# Fitting a helical minibinder to SsrA-binding protein

The site considered here on bacterial SsrA-binding protein poses a mixed chemical problem. Positively charged side chains lie among nonpolar patches and exposed loop backbone, so a binder must cover greasy surface without stranding polar groups away from water.

The target sequence: MEIAVNRKARFNYEIVEDFEAGIALTGTEVKSLRQKKVNISDGYVLLRGPLVQLINCRIEPYEKGNIMNHDPLRPRNLLLKQKEIDRMRGKMHERGYALLPLKMYFKGRYVKVLIGLGKGKKSHDKRSSIREKDIRRDTEREMKDYK

The starting design, a 70-residue minibinder with two helices: DEEIEELEEFRENAQILLEELDKLEKAMGSGSSSEEKKKLKEIKDGVEQMIEELTEMIELIKEEEEEEQQ

Predicted complex (target, then binder):
């Protein structure tokens, strides 16, 4: 069952490879996703040491989850096999690549995120250009520190 | 159940990683920089959070299976 699609990613990036990942979520986040209350269009993925994290993905609070509710914008850990992480890290050492959530969906009872490895197109929108610069800066900082 | 088994495997691998990070932290001792210790702590906190979330996801799937049988 499809939850969300990131149409902006393919507009701003040429997607050269993708990875299917699980995502570690709280119970209230899973319940909000069943109602498709999520925005992945401003999201990106960072490699932080051994962790692969989805950043800036907004999952709305679950209306019945008062006190035990989640922070809508918290970073979230993605679940991949080690071989996939190693391949992803190898590609991210090359300049100009970014990792973006392409879509989010249920595969059975389990939420999956399709991650795209993309190379930026020439910028033609100042708002998009500023965000792409922020993503690139964060990505380069994490790769420098890890290496 | 294949979904639960996959999540349990991720949780087990995360627990192994946390043990490795604990060993690294103890080996650093007082001689390591405060910046290195801070980064390691942030990574350990992320792994611990992932383990808790995987546990919650497994419990949610089990609860949904029980509700379907009723």

All structures and effects described here come from computational prediction, and no binding has been measured. Mutations are always in the binder. Each mutant is built on and compared with the reference, the best design so far, which changes only where stated.

## The acidic side chains and their neighbors

The first mutant is E3R+E56Y. In helix 1, E3 touches target G108 and R109 and hydrogen-bonds to the R109 backbone. In helix 2, E56 lies against target T26 and G27, bonding to the G27 backbone. Engagement with the target likely fades sharply, and no reliable pose emerges. Arginine may be repelled by R109, and tyrosine may be unable to replace the carboxylate's bond.

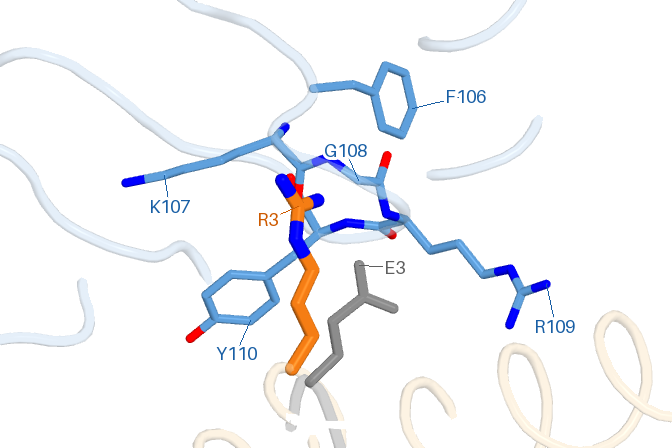
E3R, laid onto the earlier design's pose near target G108, R109 and Y110, with the old side chain gray, the new one orange and target residues blue. These views use one predicted model apiece and draw its polar contacts as dashes; the discussion ignores those that don't recur across predictions.

E6M+V47H replaces a salt bridge to target K112 and a nonpolar contact with target L51. Predicted binding worsens greatly. M6 only grazes K112, H47 meets P50 and L51, and binder E3 loses its hold on R109. The lost charge pair, or a polar ring against nonpolar surface, could be responsible.

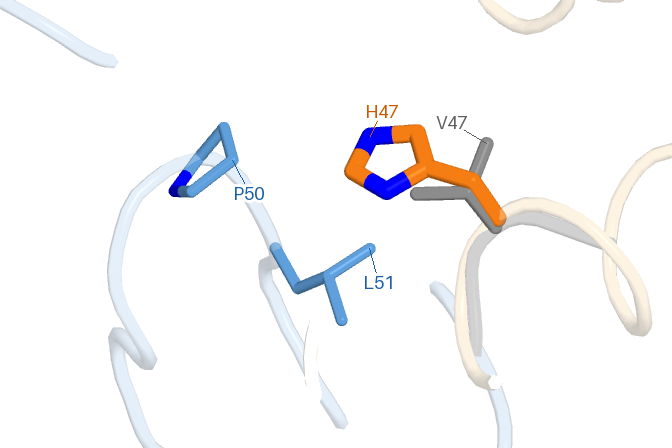
V47H beside target P50 and L51.

In L7R+E53T, the original leucine rests on target Y110, while the glutamate covers target A24 and L25 and pairs with R74. The pair produces much weaker predicted binding, with no dependable placement. Plausibly, arginine suits the leucine's niche poorly, and threonine leaves R74 without a countercharge.

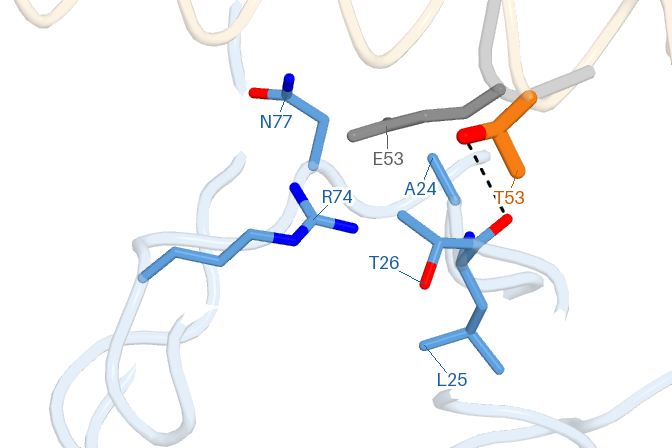
E53T, laid onto the earlier design's pose near target A24, L25 and R74.

D1A+E56L changes the binder's first residue, which just brushes target R109, and the glutamate bonded to target G27. The mutant's modelled binding falls far below the reference. Neither new residue keeps a steady contact, and binder M57 and L60 slip off target L25 and V30. Since D1 contributes little contact, the missing backbone bond is the likelier cause.

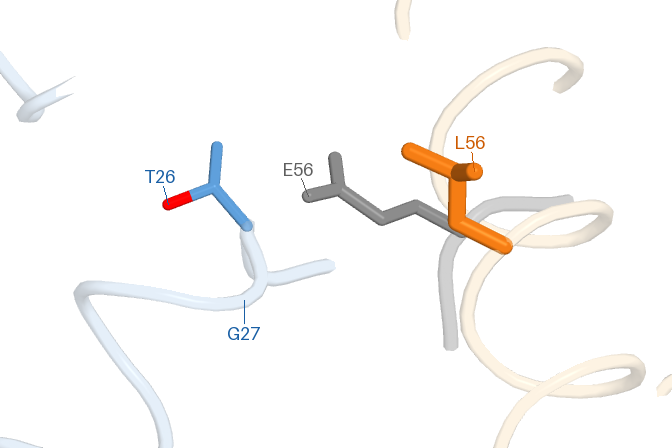
E56L beside target T26 and G27.

## Around the target's P50 loop

N13Q+I43Y alters an asparagine in helix 1 with no steady target contact and an isoleucine in helix 2 that rests on target P50. Engagement likely intensifies, and this mutant becomes the reference. Q13 hydrogen-bonds to the backbone of target L80 and Q82 and lies against K81, while Y43 spreads across target R48, G49, P50 and Y146. Longer reach and a broad ring may both help, though their shares cannot be separated.

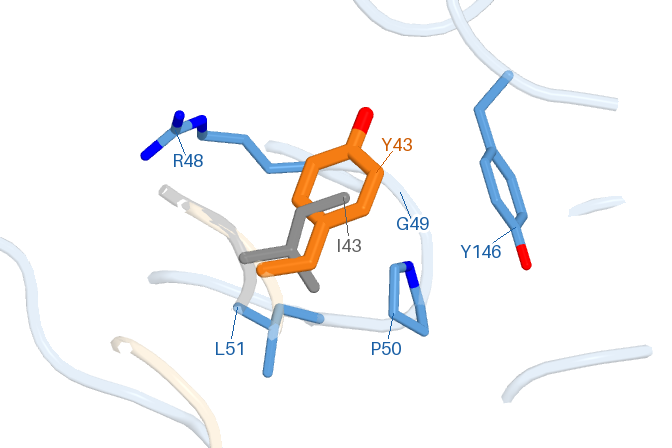
I43Y among target R48, G49, P50 and Y146.

E42D+Y43G shortens the salt-bridge partner of target R48 and removes the newly acquired ring. Binding is predicted to worsen. Neither position now holds the target, and the backbone bond from binder G46 to target N77 disappears. Glycine leaves the loop uncovered and may also loosen the helix.

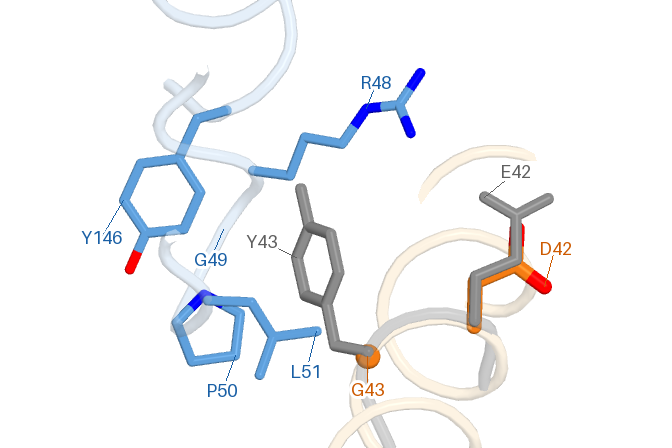
Y43G and E42D near target R48, G49 and P50.

K37Q+Y43W changes a lysine with no steady target contact and enlarges the ring on the P50 loop. The result is essentially unaltered predicted binding, and the reference stays. Q37 remains out of contact, W43 covers the same residues as tyrosine, and binder E42 loses its bridge to R48. A broad aromatic face seems to matter more here than that charge pair.

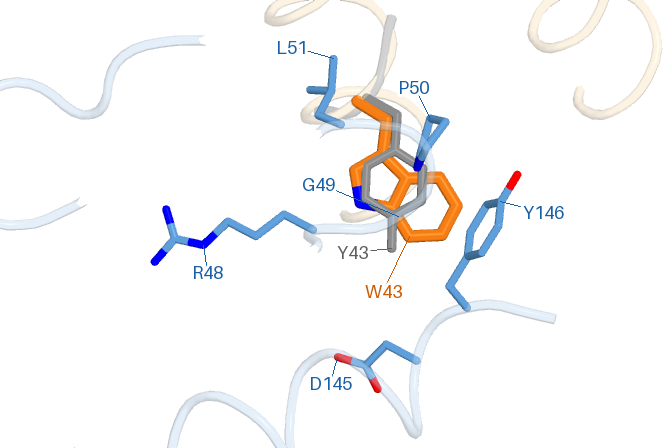
Y43W among target R48, G49, P50 and Y146.

## Target L79 and the R109 flank

L54Y+I61V changes two helix 2 residues that lean on target L79 and R109, respectively. Its computed binding badly underperforms the reference. Y54 still touches L79, but V61 scarcely reaches R109 and Y110. Binder G46, V47 and M50 lose contacts with target N77, L51 and L79, suggesting that the bulky ring displaces the helix.

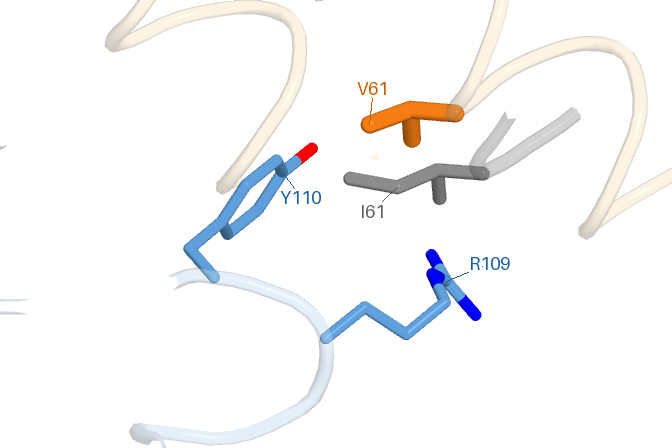
I61V beside target R109 and Y110.

L54Y+E64W repeats that substitution at target L79 and replaces the glutamate paired with target R34. Engagement likely drops steeply. W64 settles on R109 instead, and despite new contacts from binder M50 and E53, the G46 bond to target N77 is again lost. That shared loss points toward crowding by Y54, although neither mutant isolates it.

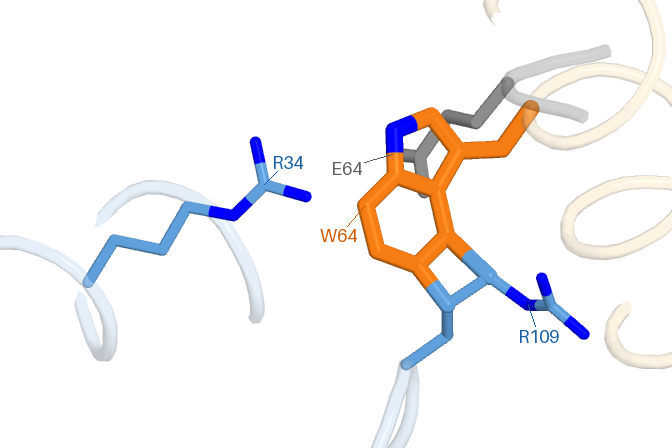
E64W with target R34 and R109.

E6W+E68I replaces two glutamates: E6 now bonds to target Y110 as well as pairing with K112, and E68 pairs with target R109. Predicted binding is much worse. W6 lies on L79 and Y110, I68 finds no steady partner, and binder Q13 loses its bond to target Q82. Added nonpolar contact apparently cannot repay the polar interactions surrendered.

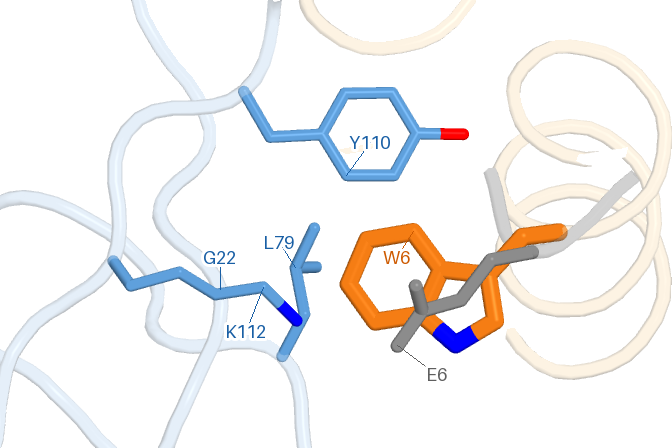
E6W among target L79, Y110 and K112.

F10E+K39I changes the ring covering target L79, L80 and K81 and the lysine paired with target D145. These mutations produce far weaker modelled binding. E10 retains only L79, I39 hardly meets D145, and binder Q13 loses its backbone bonds to the target. A carboxylate is probably a poor cover for leucines, and isoleucine cannot complement an aspartate's charge.

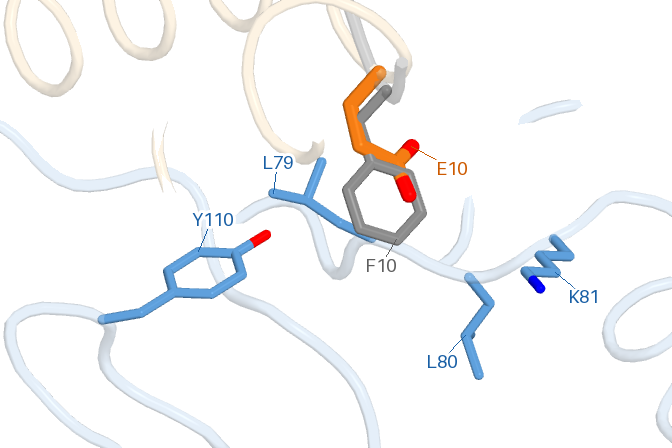
F10E beside target L79, L80 and K81.

## The target's A24 to G27 stretch and the Y110 patch

E3A+E53D trims the glutamate lying along target G108, R109 and Y110 and shortens the one paired with target R74. Its predicted binding outperforms the reference, which it replaces. A3 still touches R109 and Y110, and D53 keeps A24, L25 and the R74 bridge. Binder E56 and M57 gain contact with target G27 and L25, so the shorter acid may let helix 2 sit closer. Either mutation could account for the gain, which comes despite the loss of E3's backbone bond and E6's bridge to target K112.

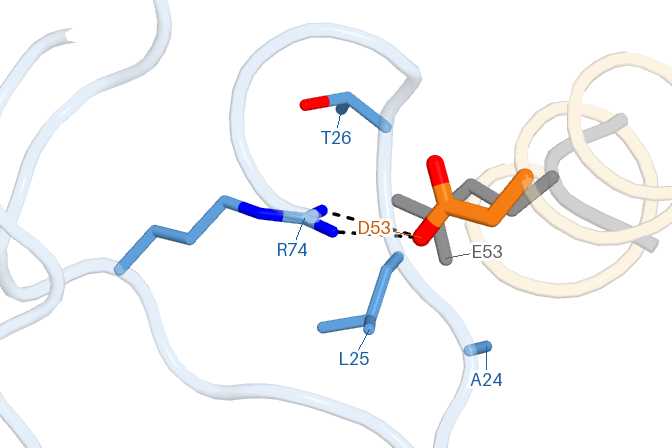
E53D with target A24, L25 and R74.

L7I+E56Y reshapes the leucine on target Y110 and revisits the glutamate at target T26 and G27. Engagement likely fades substantially. Both new residues keep their neighbors, but Y56 lacks the G27 backbone bond, and binder E6 trades its hydrogen bond to Y110 for packing and a K112 bridge. As with leucine at 56, the missing backbone bond is a plausible culprit.

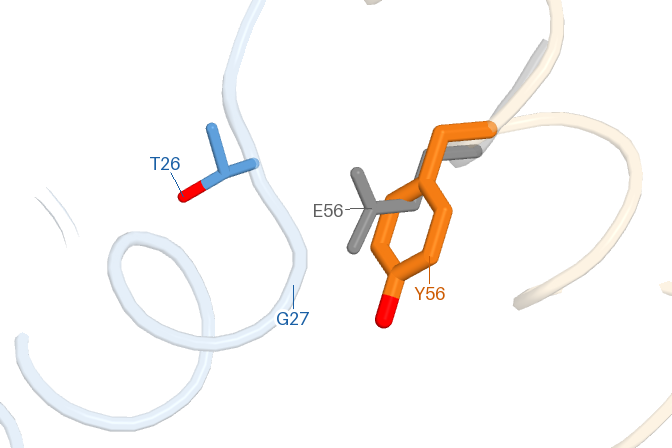
E56Y beside target T26 and G27.

M50T+D53K shortens the methionine spanning target N77 and L79 and reverses the charge facing target R74. Computed binding worsens drastically, leaving no trustworthy pose. Lysine probably repels R74, while threonine may be too short to fill the methionine's place.

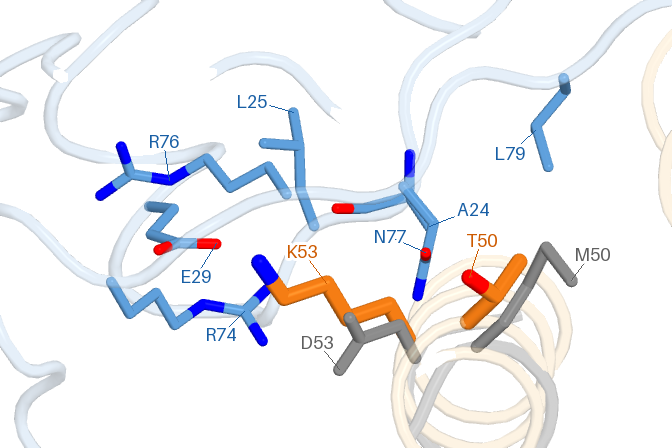
M50T and D53K, laid onto the earlier design's pose near target R74, N77 and L79.

Y43M+E56P replaces the ring over target R48, G49 and P50 and the glutamate bonded to target G27. The combination yields much weaker predicted binding. M43 reaches only G49, P56 has no steady contact, and binder M57 leaves target L25 and Y110. Methionine lacks the ring's breadth, and proline likely distorts helix 2.

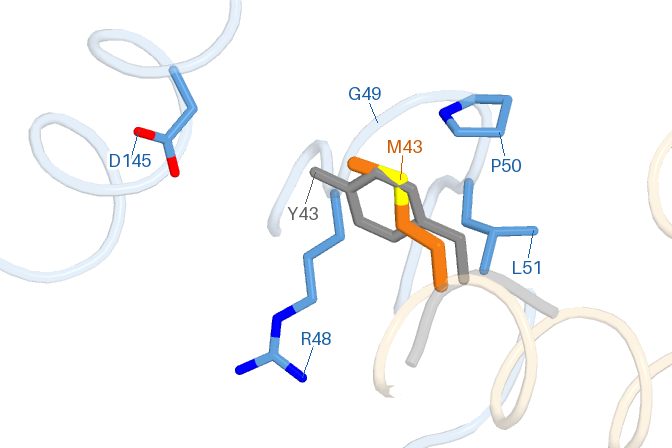
Y43M near target R48, G49 and P50.

## Across the nonpolar face

L17V+L54V shrinks the leucines touching target P50 and L79. The mutant's modelled binding underperforms the reference. Both valines keep those partners and binder Q13 regains contacts, but binder E56, M57 and L60 lose packing on target G27, L25 and V30. Valine's shorter, branched shape may subtly change how the helices sit.

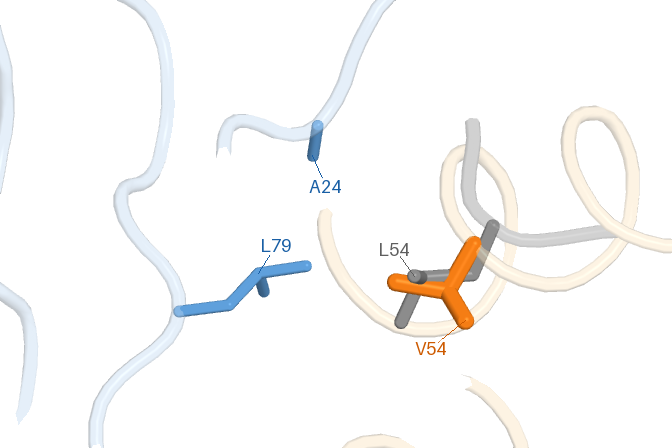
L54V near target A24 and L79.

E6M+L7F changes two neighbors at target Y110, one hydrogen-bonded to it and one resting against it. Engagement likely weakens. M6 lies on Y110 without the bond, F7 turns to target L79, and binder M57 loses Y110. Although new polar contacts appear elsewhere, the rearrangement around this tyrosine seems unfavorable.

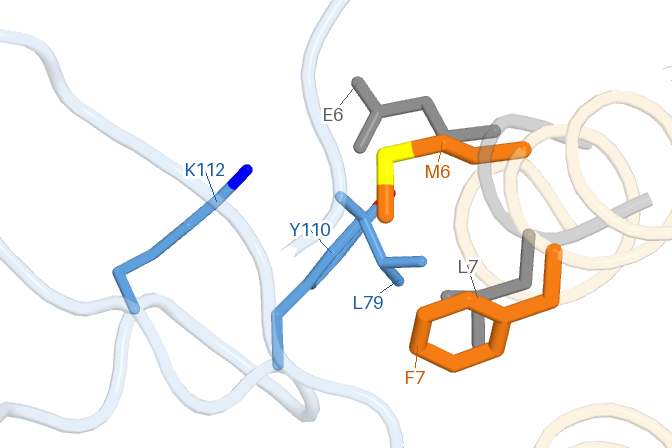
L7F and E6M among target L79, Y110 and K112.

K39W+Y43F replaces the lysine, now paired with target E142 and D145, and removes the hydroxyl from the ring on the P50 loop. Binding is expected to worsen. F43 keeps the tyrosine's contacts and binder E42 regains target R48, but W39 merely leans on D145. The lost salt bridges are the likelier cause, though the hydroxyl may contribute.

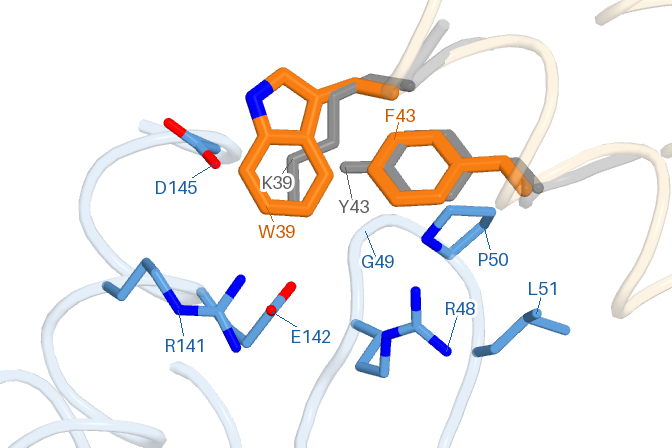
Y43F and K39W near target R48, P50, E142 and D145.

F10E+L60P changes the ring on target L79 and L80 and the leucine on target V30. It produces far weaker predicted binding, and the binder has no well-defined position. Charge against a nonpolar patch and proline within a helix could each be disruptive.

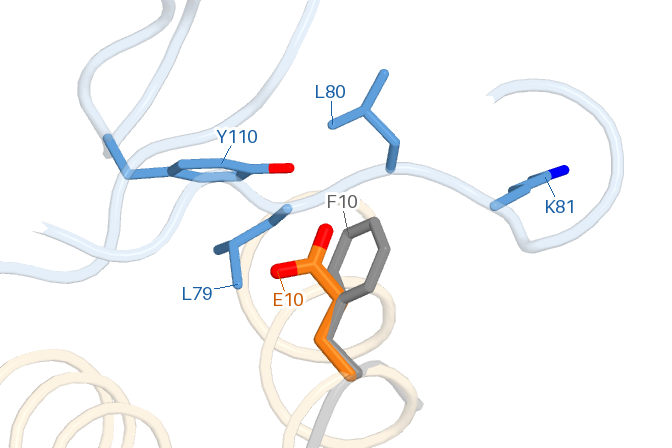
F10E, laid onto the earlier design's pose near target L79, L80 and K81.

## The interface as a whole

The best design carries E3A+N13Q+I43Y+E53D. Its predicted binding is far better than that of the starting design, and its interface is modelled with confidence.

The final sequence: DEAIEELEEFREQAQILLEELDKLEKAMGSGSSSEEKKKLKEYKDGVEQMIEDLTEMIELIKEEEEEEQQ

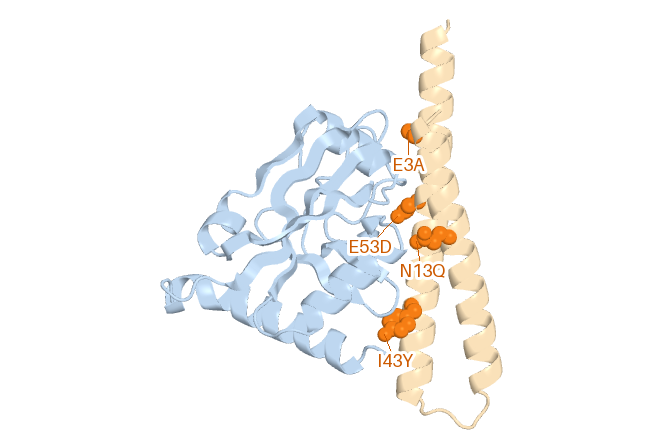
The final complex, with the target pale blue, the binder pale orange and side chains that differ from the start as orange spheres.

Because the mutations come in pairs, preferences at single positions remain inferences. The predictions favor a well-fitted nonpolar center: binder L7 on target Y110, F10, M50 and L54 around target L79, V47 on target L51, and M57 and L60 along target L25 and V30. Binder position 43 suits a broad aromatic ring over the P50 loop, with tyrosine and tryptophan comparable.

Around that center, they favor an acid at binder position 53 facing target R74, with aspartate in the best design, glutamate at 56 for the G27 backbone, and glutamate at 6 for Y110. Binder K39 complements target E142 and D145, while the glutamates at 64, 65 and 68 meet target R34 and R109. Alanine suffices at binder position 3. Glutamine at 13 can reach the target backbone, though its contacts do not persist steadily in the final model.

The predictions argue against positive charges facing target arginines, charges on the nonpolar patches, proline in helix 2, resizing binder L54, and trading well-placed polar partners for hydrophobic bulk.